Researcher: A glutamate in an otherwise largely hydrophobic terminal loop marks this site, on the HTH TFE/IIEalpha-type domain of transcription factor E from Methanococcus maripaludis. The binder is a nanobody, numbered sequentially along its chain.

The target is: ENPLIQQVLFEIMDEDVVGFDVLSVLINTNEVTDDEISRQLDVKLNNIRRILYKLYEARLVDYNREKDEETNWYTYTWKPSLEKVP

The starting nanobody is: QVQLQESGGGLVQPGGSLRLSCAASGFTSSEYKVYWVRQAPEKGLEWVSTISLSDGTTYYKESVKGRFTVSRDNAKNTLYLQMNSLKPEDAAQYYCATAATDSSGRLTEYRGQGTQVTVSS

Predicted complex (target, then binder):
């Protein structure tokens, strides 16, 4: 069982397994900030963002943008962009 | 259950065109995305393009933009990959695939057996 999508992740990430870890966090939490992924995986935030954009290019992940009313800054939350089956 | 089957591969000269087909059935919703990926000898799998079945939006790897077009024939449950201006580096086994997650977070992949595209000079 070598998922085709996991193999594409390895190729896109130059065989760096961090891309799979990012997708796994999203699948297990459904909606999470890049900062939280960075903390969970102990990977620098800029690297997490680069990985998320690569996954987004292929449309394996998606995001929502929400304004934080206290700071007036936008917060991006990331989620898997895959169908869920029962 | 989701079933995918590719066809339309063949031998083409550089600069030529081919249209691949992906016969697709068993989708339980419109929320699936279908990916075209390819694998050349001595290389890993490479993402080529994506189509969202919910609104028909298409996305392409930069190296194929302007040359490849994904489309869908809703009446036939068939997806197409139109490949124009083919180059030797486009030669590969091409697959259409989709994926979903179950309630336990497991990733399930559906794909066909692939179809071979050969570009010879």
């Amino acid at each position: 069982e070598n998922p085709l999508i996991q193999q594409v992740l390895f190729e896109i990430m130059d065989e760096d397994v961090v891309g799979f870890d990012v997708l796994s966090v999203l699948i297990n939490t459904n909606e999470v900030t890049d900062d939280e992924i960075s903390r969970q995986l102990d990977v620098k935030l800029n690297n997490i963002r680069r990985i998320l954009y690569k996954l987004y290019e292929a449309r394996l992940v998606d995001y929502n943008r929400e304004k934080d009313e206290e700071t007036n800054w936008y917060t991006y939350t990331w989620k898997p962009s895959l169908e869920k089956v029962p | 259950q989701v079933q995918l089957q590719e066809s339309g591969g063949g031998l083409v000269q550089p600069g030529g065109s081919l249209r691949l087909s992906c016969a697709a059935s068993g989708f339980t919703s419109s929320e699936y995305k279908v990916y075209w990926v390819r694998q050349a000898p001595e290389k890993g799998l490479e993402w080529v393009s994506t189509i969202s079945l919910s609104d028909g939006t298409t996305y392409y790897k930069e190296s194929v933009k302007g040359r490849f077009t994904v489309s869908r024939d809703n009446a036939k449950n068939t997806l197409y990959l139109q490949m124009n201006s083919l180059k030797p580096e486009d030669a590969a086994q091409y697959y259409c695939a989709t994926a979903a997650t179950d309630s336990s977070g497991r990733l399930t992949e559906y794909r066909g057996q692939g179809t071979q595209v050969t570009v010879s000079s």

Modeller: Every structure and binding outcome here is computed rather than measured.

Researcher: What happens to binding when the nanobody carries Thr101 to Ile, in CDR3?

Modeller: Predicted binding improves slightly, making this candidate the current lead. The start has no reliable placement, whereas Ile101 rests against target Ile27, Pro80, Leu82 and Lys84, with backbone-to-backbone hydrogen bonds to Glu83 and Val85. Isoleucine plausibly suits this mostly nonpolar patch better than threonine.

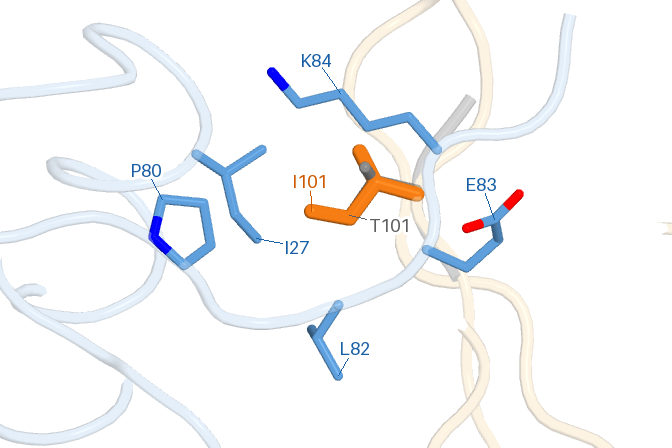
Thr101 to Ile, with the old side chain gray, the new one orange, and target Ile27, Pro80, Leu82, Glu83 and Lys84 blue. These views use one predicted model apiece and draw its polar contacts as dashes; the text counts only contacts that most of the models share.

Researcher: Could Glu31 to Asp in CDR1, with Ala99 to Ile in CDR3, weaken the interaction?

Modeller: Yes, it is predicted to. In the lead, Glu31 grazes target Glu83, and Ala99 grazes target Ile5, Leu82 and Glu83. This candidate cannot be placed confidently, and neither change can be singled out.

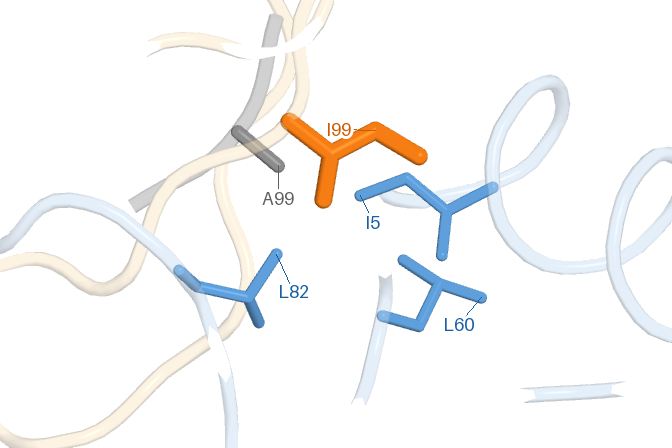
Ala99 to Ile, with target Ile5, Leu60 and Leu82.

Researcher: How does Glu31 to Ala, with Asp102 to Leu in CDR3, stack up against the lead?

Modeller: Roughly level in predicted binding, so the lead stays. Before and after, these positions only brush target Glu83 and Val85, respectively. Packing on target Val85 and Pro86 appears elsewhere, while binder Lys61 loses its salt bridge to target Glu11.

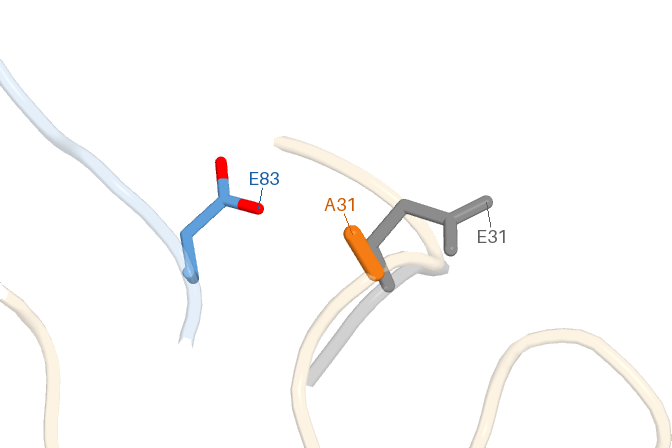
Glu31 to Ala, with target Glu83.

Researcher: Does Tyr35 to Asp, in CDR1, make a stronger or weaker binder?

Modeller: Weaker, by prediction. Tyr35 lies against target Ile5 and Leu60 and hydrogen-bonds to the backbone of Arg59. With aspartate the placement becomes uncertain, perhaps because burying a charge against nonpolar side chains is costly.

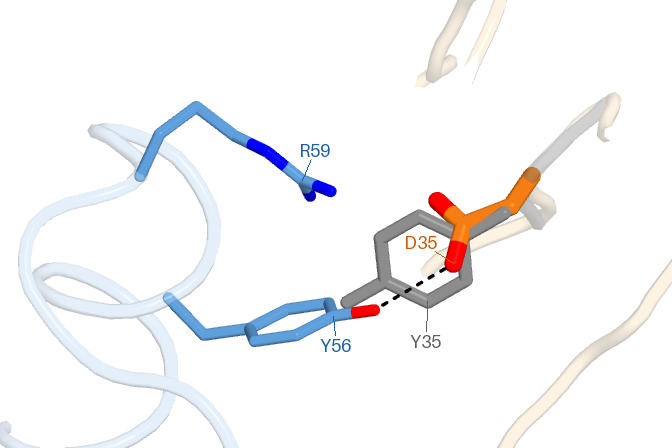
Tyr35 to Asp, with the old binder laid onto the new pose, and target Tyr56 and Arg59.

Researcher: What happens with Ala100 to Lys, in CDR3?

Modeller: Predicted binding deteriorates. Ala100 touches target Glu83, so lysine might seem a natural partner, yet no dependable complex emerges. The contacts do not explain why.

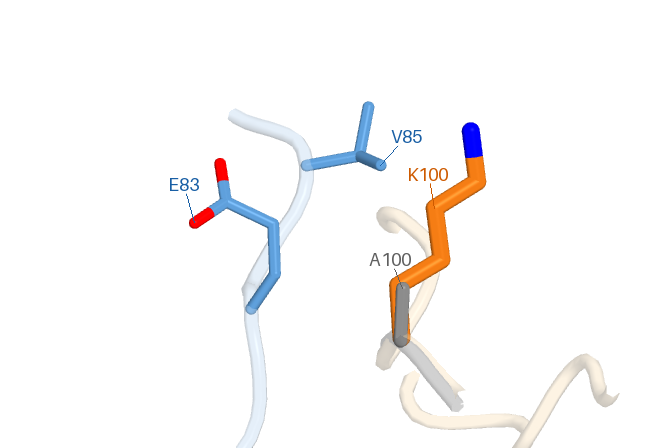
Ala100 to Lys, with target Glu83 and Val85.

Researcher: Could Gly105 to Trp, also in CDR3, weaken the interaction?

Modeller: Unlikely; it is expected to stay similar, and the lead stands. Glycine skims target Ile27, while tryptophan lies against Ile27 and Lys84. Binder Glu109 trades packing on target Leu4 for a hydrogen bond to the backbone of Gln6. The added bulk brings no apparent benefit.

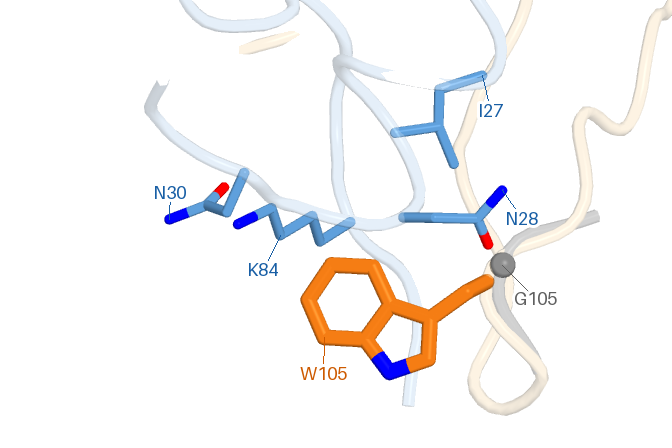
Gly105 to Trp, with target Ile27, Asn28, Asn30 and Lys84.

Researcher: How does a candidate with Ala99 to Ile, Ala100 to Leu and Thr108 to Val, all in CDR3, compare?

Modeller: Far ahead in predicted binding, and it becomes the current lead. Ile99 packs against target Ile5 and Leu82, which alanine hardly reaches. Leu100 keeps target Glu83 and adds Val85. Val108 brushes target Ile5 and Val85, where threonine has no steady contact. Fuller hydrophobic coverage probably helps, though this comparison credits only the trio.

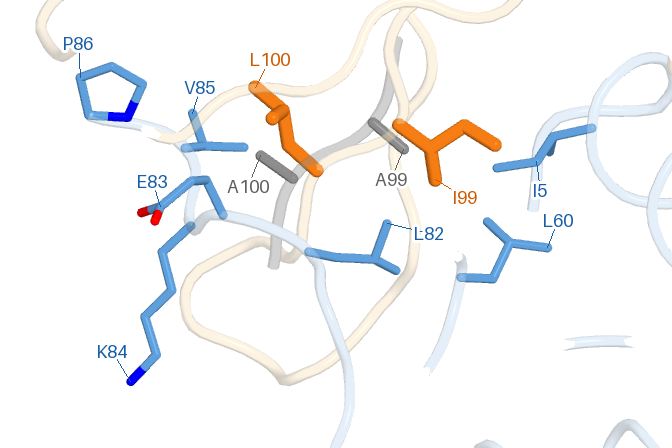
Ala99 to Ile and Ala100 to Leu, with target Ile5, Leu60 and Leu82 through Pro86.

Researcher: Is Thr50 to Phe in CDR2, with Glu109 to Leu in CDR3, stronger or weaker?

Modeller: Far weaker, as modelled. Thr50 hydrogen-bonds to the backbone of target Ala58; phenylalanine lacks the hydroxyl and instead presses against Ala58 and Arg59. Glu109 contacts target Asn2, Leu4 and Ile5 and hydrogen-bonds to the Ile5 backbone, whereas Leu109 only packs against Ile5 and Val8.

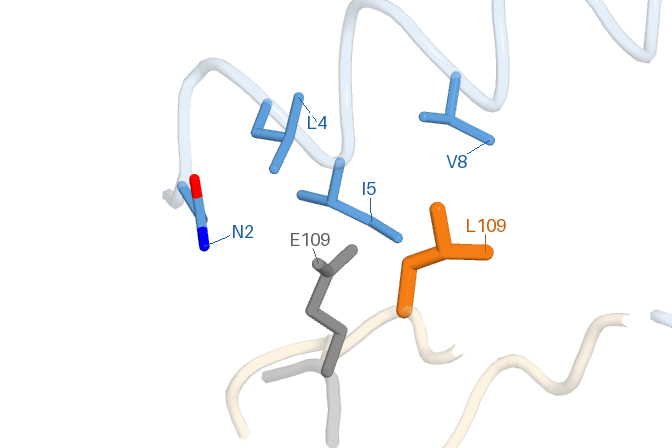
Glu109 to Leu, with target Asn2, Leu4, Ile5 and Val8.

Researcher: What happens with Glu109 to Leu alone?

Modeller: Predicted binding stays level, and the lead keeps glutamate. Leu109 still touches target Ile5, and its backbone hydrogen-bonds to target Asn2. That implicates Phe50, alone or in combination, in the previous drop, possibly through its bulk or the lost hydrogen bond.

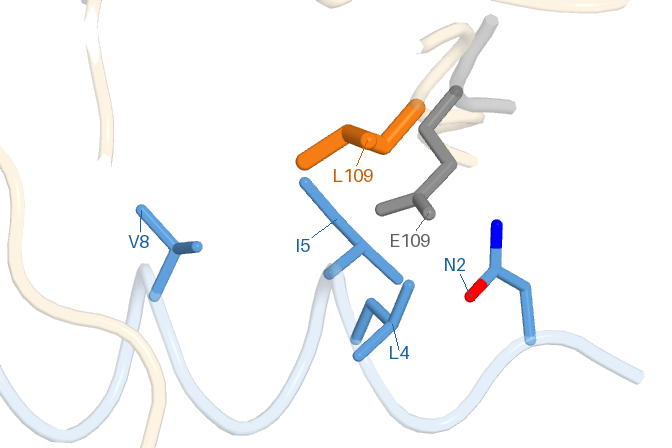
Glu109 to Leu, with target Asn2, Leu4, Ile5 and Val8.

Researcher: Could Leu100 to Ala, together with Glu109 to Leu, weaken the interaction?

Modeller: Yes, the predicted loss is large. The nanobody no longer settles into a convincing position. Since Leu109 alone is tolerated, the likelier cause is shortening Leu100, which spans target Glu83 and Val85, although the changes may interact.

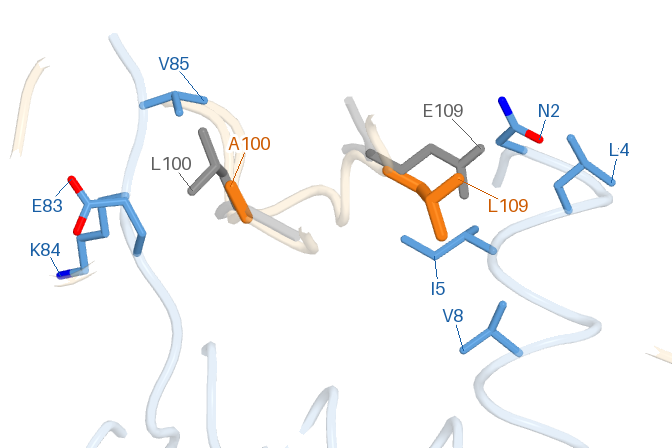
Leu100 to Ala and Glu109 to Leu, with target Leu4, Ile5, Glu83 and Val85.

Researcher: How does Tyr59 to Asp in CDR2, with Ile99 to Val, stack up?

Modeller: Roughly level in the prediction, so neither is kept. Binder Tyr59 leans on target Arg59, but aspartate makes no steady contact despite its complementary charge. Val99 retains target Ile5 and loses Leu82. New hydrogen bonds from binder Ser29 and Lys33 may offset the lost packing.

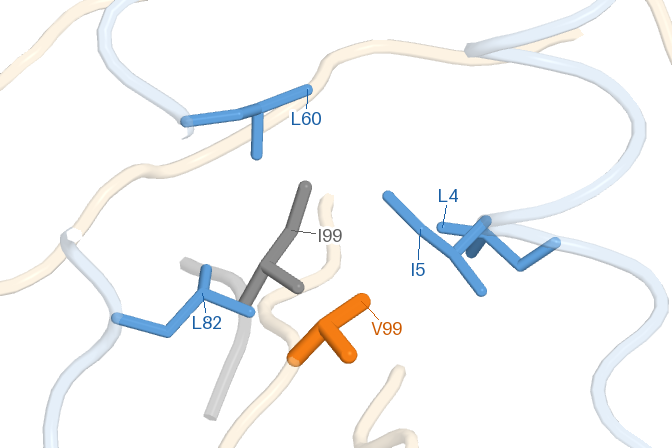
Ile99 to Val, with target Leu4, Ile5, Leu60 and Leu82.

Researcher: Is Glu31 to Lys, with Tyr59 to Asp, stronger or weaker?

Modeller: Far weaker, by prediction, with no trustworthy placement. Binder Glu31 sits against the like-charged target Glu83, so reversing its charge looks attractive on paper. Yet Asp59 is tolerated in the previous candidate, which casts suspicion on Lys31 or the pairing. The contacts offer no explanation.

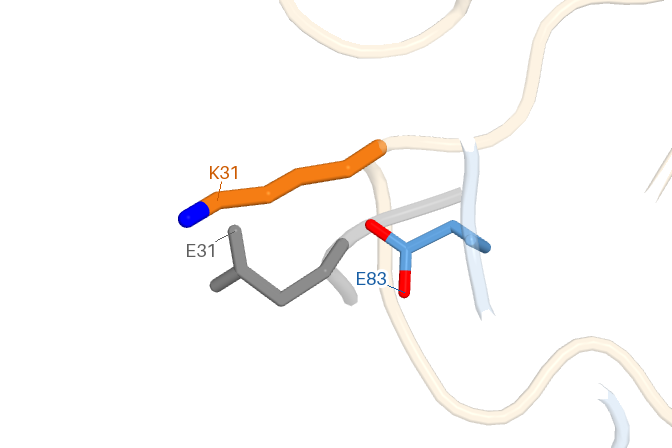
Glu31 to Lys, with target Glu83.

Researcher: What happens with Gly105 to Phe?

Modeller: Predicted binding slips slightly. Phenylalanine rests on target Ile27, which glycine only skims, and other contacts appear elsewhere, so the decline is unexplained. As with tryptophan, a ring here adds contact without an advantage.

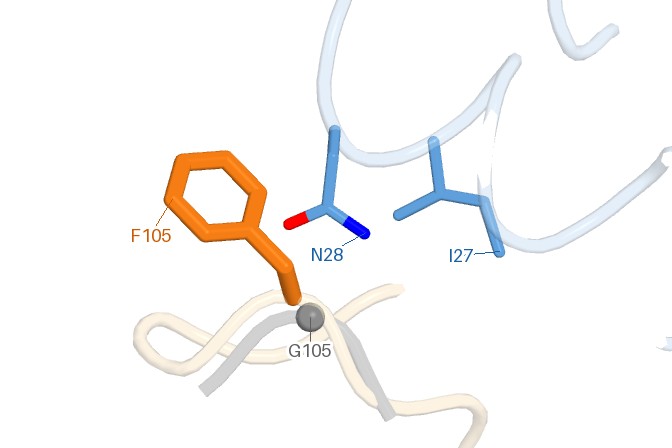
Gly105 to Phe, with target Ile27 and Asn28.

Researcher: Could Tyr35 to Leu, with Ile99 to Val, weaken the interaction?

Modeller: Unlikely; it is predicted to strengthen it, and this becomes the current lead. Leu35 keeps tyrosine's contact with target Leu60, and Val99 keeps target Ile5 and Leu82. Binder Ser29 gains a hydrogen bond to target Glu83, binder Val37 reaches target Leu4, and binder Lys33 swaps packing on target Arg59 for a hydrogen bond to its backbone. Smaller nonpolar side chains may let the surfaces settle together, but neither change is isolated.

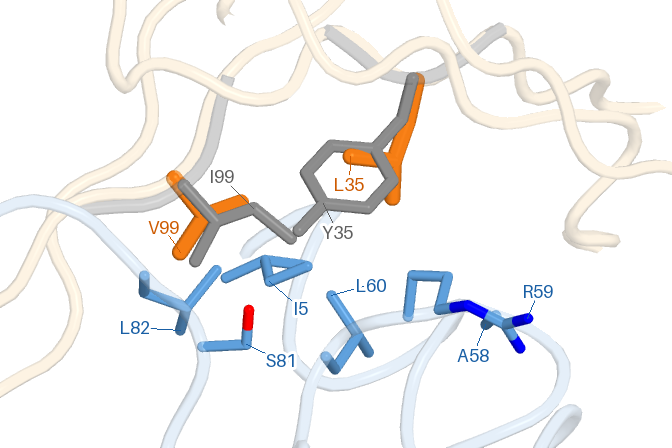
Tyr35 to Leu and Ile99 to Val, with target Ile5, Arg59, Leu60 and Leu82.

Researcher: How does Glu31 to Asp alone compare with this lead?

Modeller: Roughly level in computed binding, so glutamate stays. The shorter aspartate gives up packing on target Glu83 while remaining near its like charge, and binder Lys33 loses its bond to the target Arg59 backbone. Neither loss seems costly.

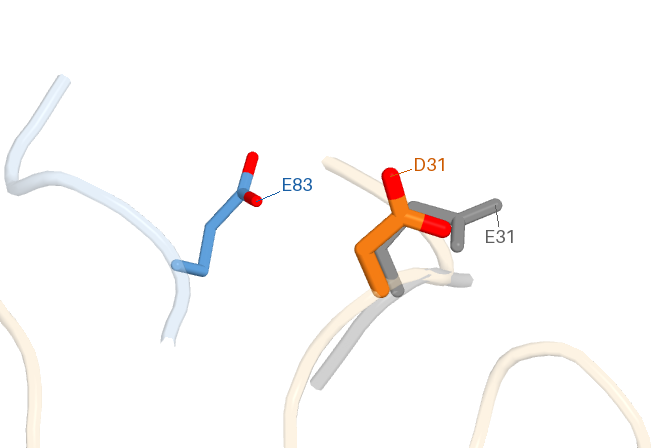
Glu31 to Asp, with target Glu83.

Researcher: Is Glu31 to His, with Tyr59 to Gln, stronger or weaker?

Modeller: Neither; it is predicted to be on par, leaving the lead unchanged. His31 touches target Glu83 more lightly than glutamate does, and Gln59 takes over tyrosine's packing on target Arg59. Additions elsewhere, including a salt bridge from binder Arg111 to target Glu1, yield no net gain.

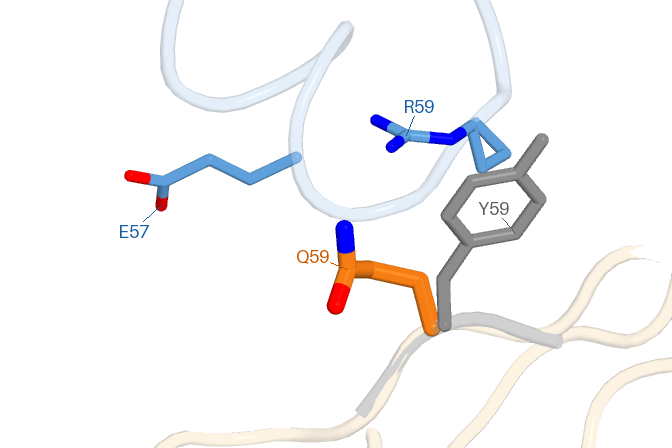
Tyr59 to Gln, with target Glu57 and Arg59.

Researcher: What happens with Lys33 to Phe, in CDR1?

Modeller: Predicted binding deteriorates sharply. Lys33 hydrogen-bonds to the backbones of target Arg59 and Ser81, and to the Ser81 side chain. A phenyl ring cannot donate those bonds, which may be why this candidate finds no secure placement.

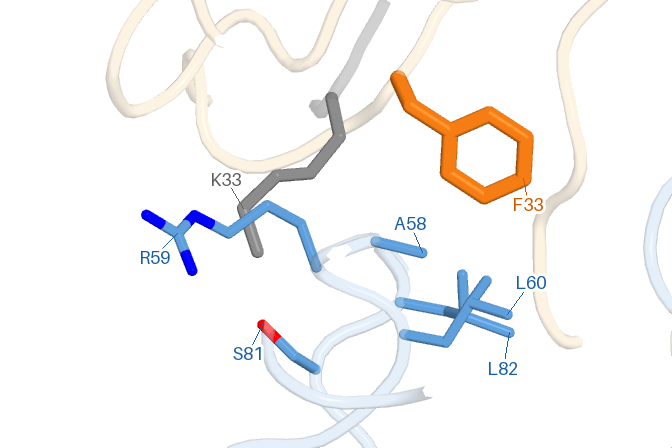
Lys33 to Phe, with target Ala58, Arg59, Leu60, Ser81 and Leu82.

Researcher: Which candidate ranks highest overall?

Modeller: The one carrying Tyr35 to Leu, Ala99 to Val, Ala100 to Leu, Thr101 to Ile and Thr108 to Val. Its predicted binding is far better than the start's, with moderate confidence in the interface.

Its sequence is: QVQLQESGGGLVQPGGSLRLSCAASGFTSSEYKVLWVRQAPEKGLEWVSTISLSDGTTYYKESVKGRFTVSRDNAKNTLYLQMNSLKPEDAAQYYCATVLIDSSGRLVEYRGQGTQVTVSS

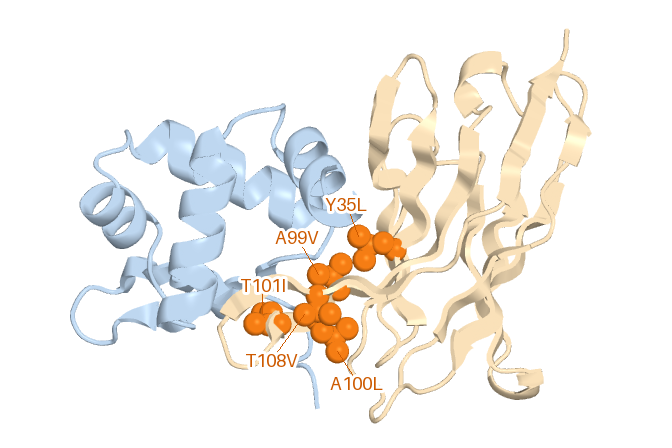
The whole final complex, target pale blue and binder pale orange, with side chains that differ from the start as orange spheres.

Researcher: What does this target want from a binder?

Modeller: The predictions favor aliphatic side chains in CDR3: valine or isoleucine at 99 against target Ile5 and Leu82, leucine at 100 along target Glu83 to Val85, and isoleucine at 101 against target Ile27, Pro80 and Leu82, its backbone paired with the terminal loop. Val108 meets target Val85, and Leu35 in CDR1 meets target Leu60, though both are assessed only alongside other changes.

They also favor hydrogen-bond donors at binder Lys33 and Thr50. The framework contributes too: binder Val37 and Leu45 cover Leu4 and Val8 on a target helix, while binder Trp47 and Lys61 engage target Glu11.

Binder positions 31, 59 and 109 accept some variation, and aromatic bulk at 105 earns nothing. The predictions argue against aspartate at 35, lysine at 100 and phenylalanine at 33 and, from combined changes only, against alanine at 100, phenylalanine at 50 and lysine at 31.